# Side-chain replacements in a minibinder against a Polymorphobacter endonuclease domain-containing protein

Target sequence: MRNDPTKPEAVLWSHLRASQTGYKFRRQSVIEPYIVDFFCPLVGLVVELDGATHRAEQDIRRDDDLLQKGFKVLRFGNAEVSADIDRVLDAIFVTARAMPPRFGPLPHPPAPSPEWEGGQ

Starting minibinder, 83 residues: NKKKKKLNLSPEDRRILRVIFSILKKIADELDKEVEKAKEMKDEEIRKGGNQDIIELLKKLVYEISKELLTVYQLMEEVANLL

Predicted starting complex, target first:
Amino acid sequence: MRNDPTKPEAVLWSHLRASQTGYKFRRQSVIEPYIVDFFCPLVGLVVELDGATHRAEQDIRRDDDLLQKGFKVLRFGNAEVSADIDRVLDAIFVTARAMPPRFGPLPHPPAPSPEWEGGQ
Amino acid sequence: NKKKKKLNLSPEDRRILRVIFSILKKIADELDKEVEKAKEMKDEEIRKGGNQDIIELLKKLVYEISKELLTVYQLMEEVANLL
Repeated sequence: MRNDPTKPEAVLWSHLRASQTGYKFRRQSVIEPYIVDFFCPLVGLVVELDGATHRAEQDIRRDDDLLQKGFKVLRFGNAEVSADIDRVLDAIFVTARAMPPRFGPLPHPPAPSPEWEGGQ
Repeated sequence: NKKKKKLNLSPEDRRILRVIFSILKKIADELDKEVEKAKEMKDEEIRKGGNQDIIELLKKLVYEISKELLTVYQLMEEVANLL
């Protein structure tokens, strides 16, 4: 089913929506002219899943355009998500924590760490 | 850590800006709830082979609410830049 969320996309979303790090993600967000897979408004972080590697010049131009709008893009392959979801989540939240907030104070670190980086 | 240049805001100005931010946050939270509900309705109608006109309306609704939500985030950022 080409129009259905891929299983890796659904898996990543289930973890992002459940996360208690204070970095709220939204799925299938509109940042015109694009619809991005996941978006954290607090820091302006976009997360994209690529099933096939057609990330050639089109992806470079898309990422550059998003960067010009103030949004950073992280890309992961579907195989990466399937093989090691904890690694993907770690990369996402390490990146988000390193970014300045666009509004509001940064979330408090959770007492138990999410799957990123291991324990606190 | 480069801070934005801040106006010399009175305590009352800061109070007003915090109220504006609270309003924007409330709007963003409501738009987020409604767009997620609309996405779920859209996905269900597609999955069950529902009425195509309703599916297209749901797609448009999701798209337009998502655009409004981005605008609200941008306004929240503008308020934060003044504080």

The site on the target combines basic residues (Arg17, Lys24, Arg26, Arg27 and Arg102) with nonpolar ones, including Val30, Ile31, Ile35 and Phe39 on strands and Pro41, Phe103 and Leu106 in loops. The binder meets it with two helices. Helix 1 brings acidic side chains to target Lys24, Arg26 and Arg27, while helix 2 lies across the strands and reaches target Arg102 and Phe103.

All structures and outcomes here are computed predictions that have not been verified by measurement. Each step starts from the best design so far, called the working design, and is compared with it.

## Step 1: R47K

Predicted binding holds steady with R47K. Neither arginine nor lysine at this helix 1 position keeps a contact with the target, so the starting sequence remains the working design.

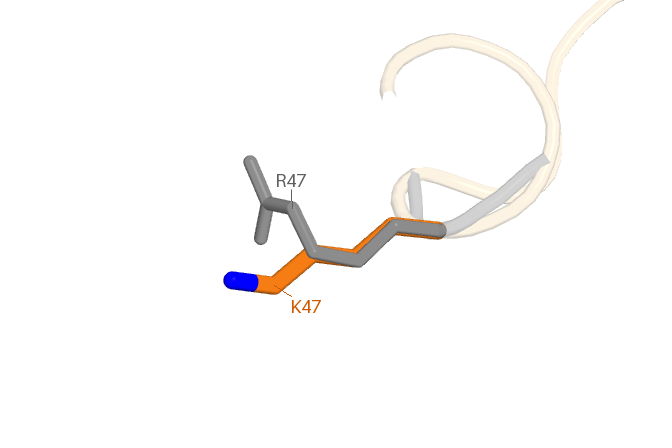
R47K, with the old side chain in gray and the new in orange; target residues, blue in close-ups, are too distant to appear here. Only one of the repeated predictions is pictured each time, with dashes for its possible hydrogen bonds; a bond that most other predictions lack is treated as absent in the text.

## Step 2: D32E+Y73D

With D32E+Y73D, predicted binding improves greatly. On helix 1, binder Glu32 keeps the salt bridges that aspartate makes with target Lys24 and Arg26. On helix 2, binder Tyr73 hydrogen-bonds to target Arg26 and rests against Phe39, Pro41 and Phe103; Asp73 trades all of this for a salt bridge to Arg26.

A full negative charge may suit that arginine better than a hydroxyl does, although this step alone cannot separate the two replacements. Both are carried forward.

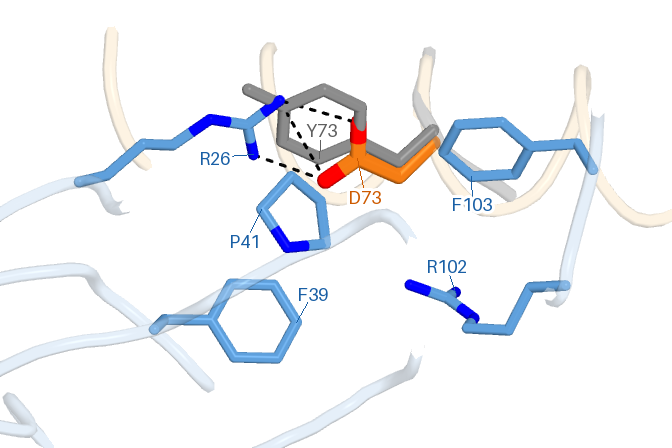
Y73D with target Arg26, Phe39, Pro41, Arg102 and Phe103.

## Step 3: E32D

The E32D variant is predicted to perform better than the working design, and replaces it. The restored binder Asp32 still pairs with target Lys24 and Arg26, and binder Glu36 gains contact with target Trp13. The shorter acid may simply fit this spacing better.

The design now differs from the start only by Y73D, which therefore earns the credit for the previous gain.

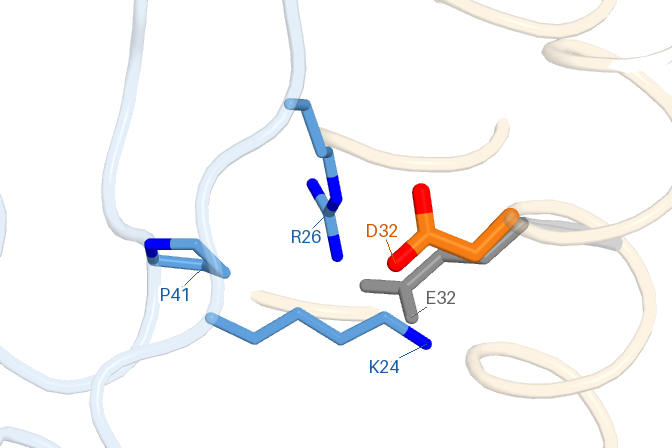
E32D with target Lys24, Arg26 and Pro41.

## Step 4: K39I

When K39I is introduced, the modelled complex is tighter. Binder Lys39, on helix 1, leans on target Arg27 and hydrogen-bonds to its backbone. Isoleucine gives up that bond but fits against both Arg27 and Gln28, while binder Ser66 gains contact with target Ser29.

Broader packing and one less positive charge beside an arginine plausibly outweigh the lost bond. K39I joins the working design.

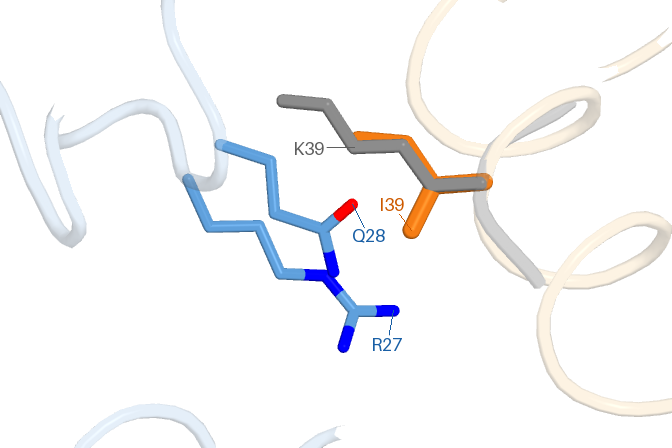
K39I with target Arg27 and Gln28, the old binder overlaid on the new pose.

## Step 5: A80S

A80S has essentially no effect on computed binding. Alanine and serine both touch target Phe103 from helix 2, though binder Ser66 loses its contact with target Ser29. Either small side chain seems acceptable, and Ala80 stays.

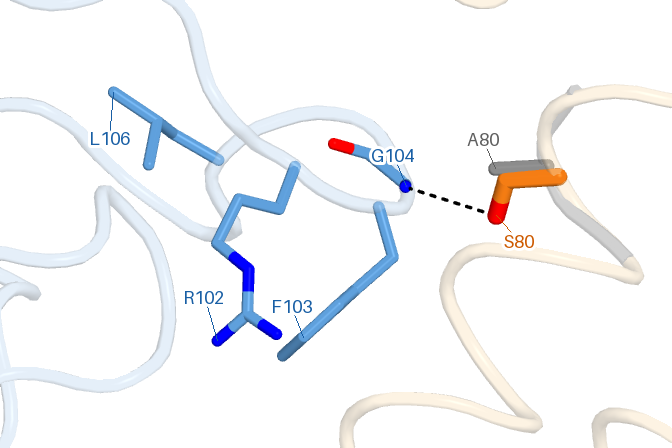
A80S with target Arg102, Phe103, Gly104 and Leu106.

## Step 6: K59Q+L69Y

K59Q+L69Y appears detrimental to predicted binding. Binder position 59 has no lasting target contact before or after. Further along helix 2, Leu69 lies against target Arg26, and the larger tyrosine also reaches Pro41.

The binder shifts: its Asp73 exchanges target Arg26 for Arg102 as a salt-bridge partner, its Glu77 gains target Phe103, and contacts with target Trp13 and Ser29 are lost. The ring may be crowding the Arg26 pairing, but it is not tested alone. Neither replacement is kept.

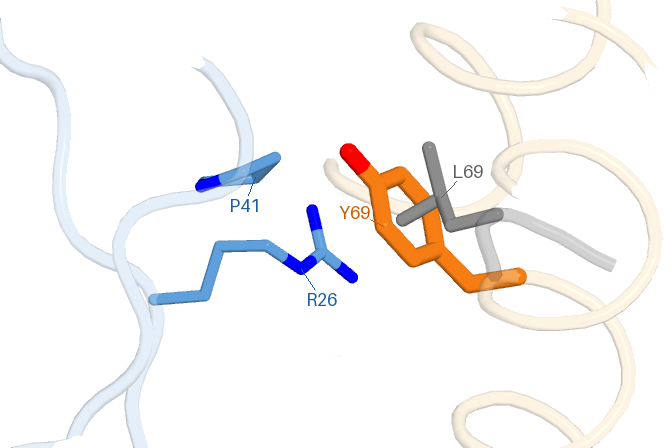
L69Y with target Arg26 and Pro41.

## Step 7: E40D+K59I

Modelled binding stays level with the working design after E40D+K59I. Binder Glu40, on helix 1, forms a salt bridge with target Arg17, whereas the shorter Asp40 pairs with Arg27, against which binder Glu36 now also rests. Binder position 59 remains out of contact. One charge pair seems to substitute for another, and the working design is unchanged.

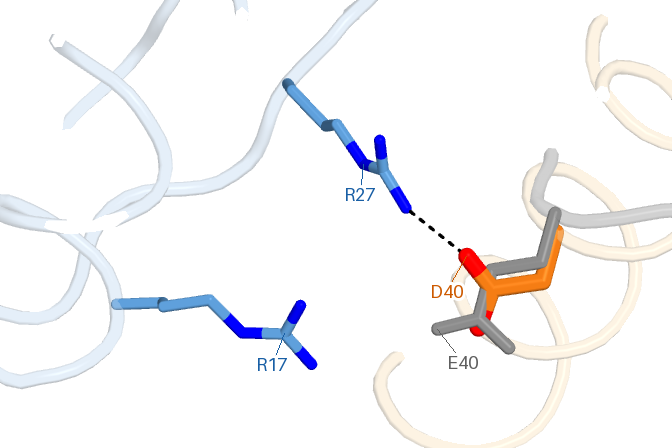
E40D with target Arg17 and Arg27.

## Step 8: R14K

With R14K, expected binding holds steady. This helix 1 replacement preserves the charge, and neither side chain engages the target consistently. Binder Arg14 stays.

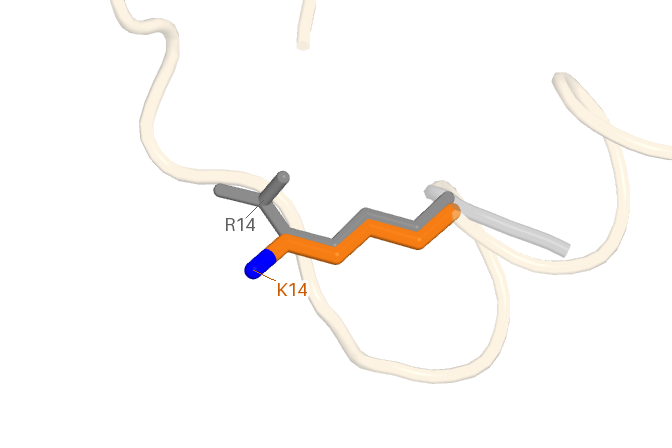
R14K, with no target residue near enough to draw.

## Step 9: K60A

The K60A variant is predicted to perform on par with the working design. Binder Lys60, on helix 2, has no stable partner on the target, so trimming it to alanine removes no interaction there. The replacement is not adopted.

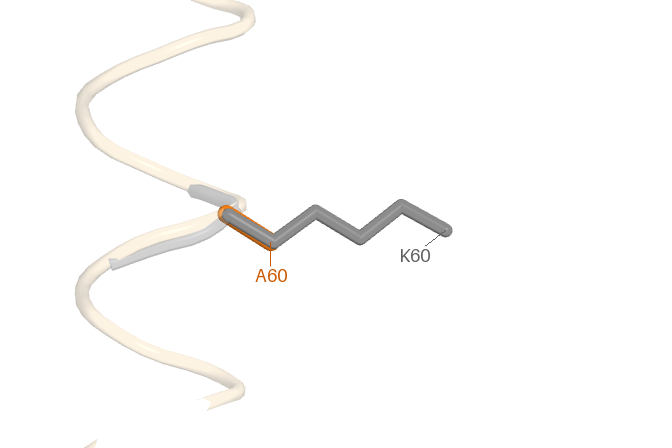
K60A, with no target residue within drawing range.

## Step 10: D32P

When D32P is introduced, the modelled complex is weaker. Proline touches target Arg26 but cannot reproduce the salt bridges from binder Asp32 to Lys24 and Arg26. Losing the charge is a likely cause, and proline, which lacks a backbone amide hydrogen, may also strain helix 1. Asp32 stays.

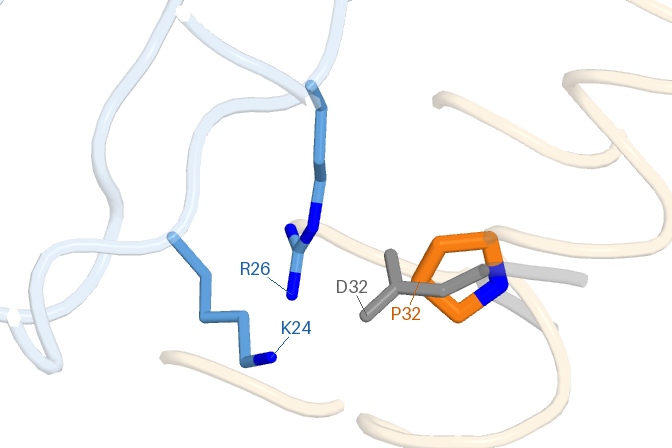
D32P with target Lys24 and Arg26.

## Step 11: Q74N

In this binder, Q74N leaves predicted binding about the same. Gln74, on helix 2, only grazes target Arg102, while asparagine hydrogen-bonds to it. The new bond may gain little because it replaces bonds to water. The working design keeps Gln74.

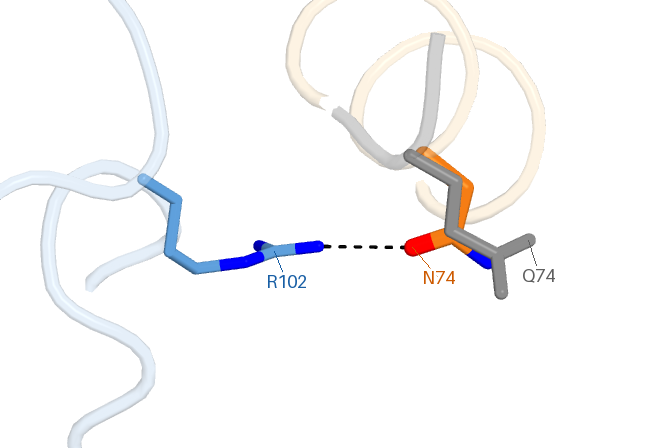
Q74N with target Arg102.

## Step 12: D32F+D73E

D32F+D73E appears harmful to computed binding. Binder Phe32 lies against target Lys24 and Arg26 but forms no salt bridges. Binder Glu73 preserves the pairing with target Arg26 and adds contact with Pro41 and Phe103, and binder Ser66 gains a hydrogen bond to the backbone of target Val30.

As with proline, losing the acid at position 32 is a plausible cause, although the longer acid at 73 could contribute. Both replacements are dropped.

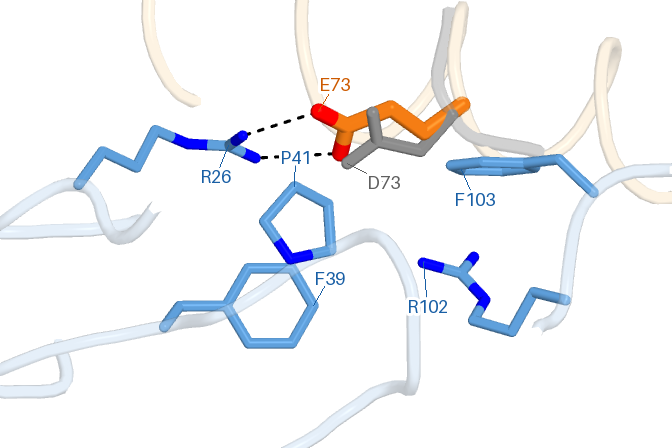
D73E with target Arg26, Phe39, Pro41, Arg102 and Phe103.

## Step 13: S22K+L83F

Predicted binding is little changed by S22K+L83F. Binder position 22, on helix 1, makes no persistent contact either way. At the binder's C-terminus, Phe83 reaches target Leu106 and Pro107, where leucine has no regular partner. A chain end may be too mobile for this contact to help much, and neither replacement is retained.

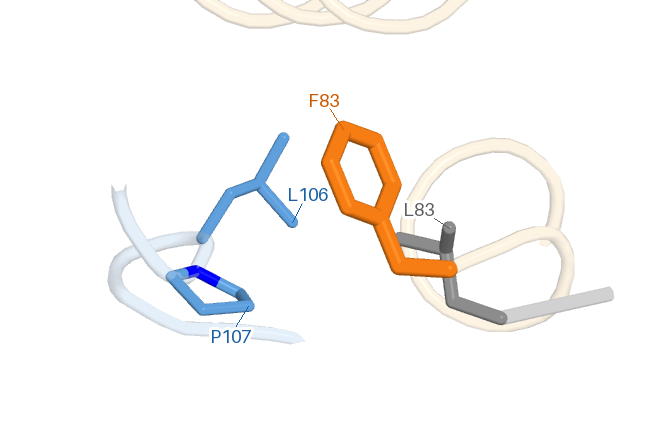
L83F with target Leu106 and Pro107.

## Step 14: F21Y+L69F

With F21Y+L69F, predicted binding weakens sharply. Binder Phe21, on helix 1, nestles against target Phe103 and Leu106, whereas tyrosine keeps only Leu106. Binder Phe69 still meets target Arg26, as leucine does.

A hydroxyl in a nonpolar patch, a bulky ring beside Arg26, or both could be responsible. The pair is discarded.

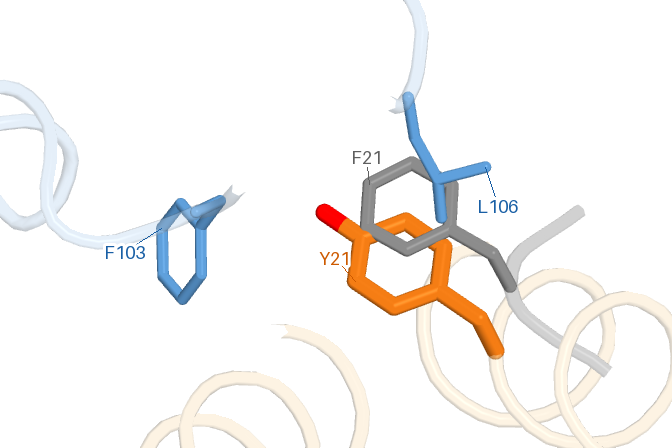
F21Y with target Phe103 and Leu106.

## Step 15: F21V+S66L

The F21V+S66L variant is predicted to perform far worse than the working design. It cannot be placed reliably on the target, so there are no new contacts to interpret. Valine may be too short to reach target Phe103 and Leu106, and leucine too large for the space where binder Ser66, on helix 2, meets target Ser29 and Val30. Neither is kept.

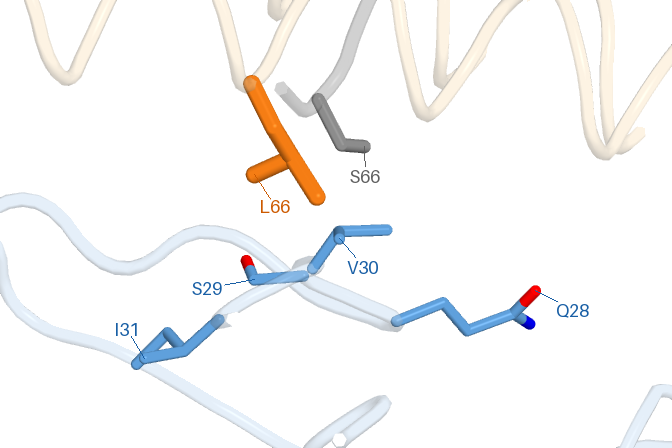
S66L overlaid on the earlier design's pose, with target Gln28, Ser29, Val30 and Ile31.

## Step 16: L69E

When L69E is introduced, the complex is predicted to be far weaker, and its arrangement becomes uncertain. An acid near target Arg26 might seem attractive, but binder Asp32 and Asp73 already pair with that arginine. Glutamate may repel them while removing the nonpolar support that leucine gives Arg26. Binder Leu69 stays.

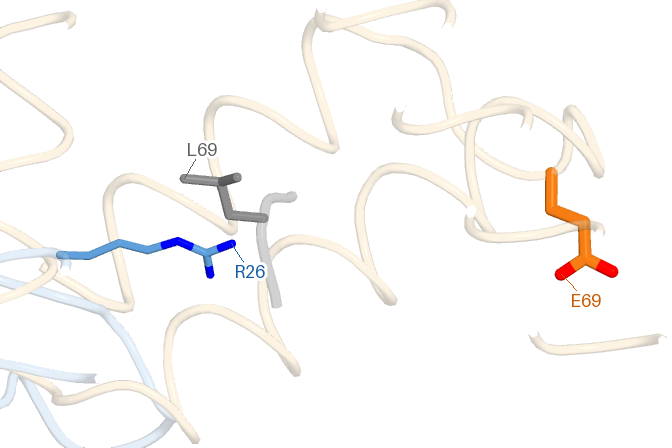
L69E overlaid on the earlier design's pose, with target Arg26.

## The final design: K39I+Y73D

The best design overall is: NKKKKKLNLSPEDRRILRVIFSILKKIADELDKEVEKAIEMKDEEIRKGGNQDIIELLKKLVYEISKELLTVDQLMEEVANLL

It carries K39I+Y73D, has a confidently modelled interface, and is predicted to bind far better than the starting minibinder.

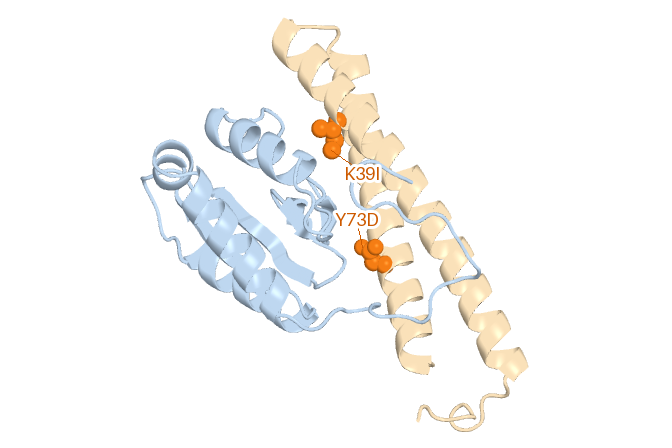
The final complex, with the target in pale blue, the binder in pale orange and the K39I+Y73D side chains as orange spheres.

## What this target wants from a binder

The predictions favor a specific arrangement around target Arg26: short acids at binder positions 32 and 73, with nonpolar Leu69 alongside. On helix 1, binder Glu36, Glu40 and Asp43 supply further acids for target Arg17 and Arg27, while isoleucine is preferred to lysine at position 39.

Nonpolar contacts complete the modelled interface. Binder Phe21, Met76 and a small residue at 80 gather around target Phe103, and binder Tyr63, Ser66 and Leu70 cover the strands. Binder Lys67 and Glu77 pair with target Glu32 and Arg102, respectively. Most of these positions are never varied, so their roles rest on the modelled structure alone.

The predictions argue against proline at binder position 32 and glutamate at 69. Paired replacements also suggest, less certainly, avoiding aromatic rings at 32 or 69, changes to Phe21 and extra bulk at 66. Replacements away from the interface, or added contacts at its edge, bring no clear predicted gain.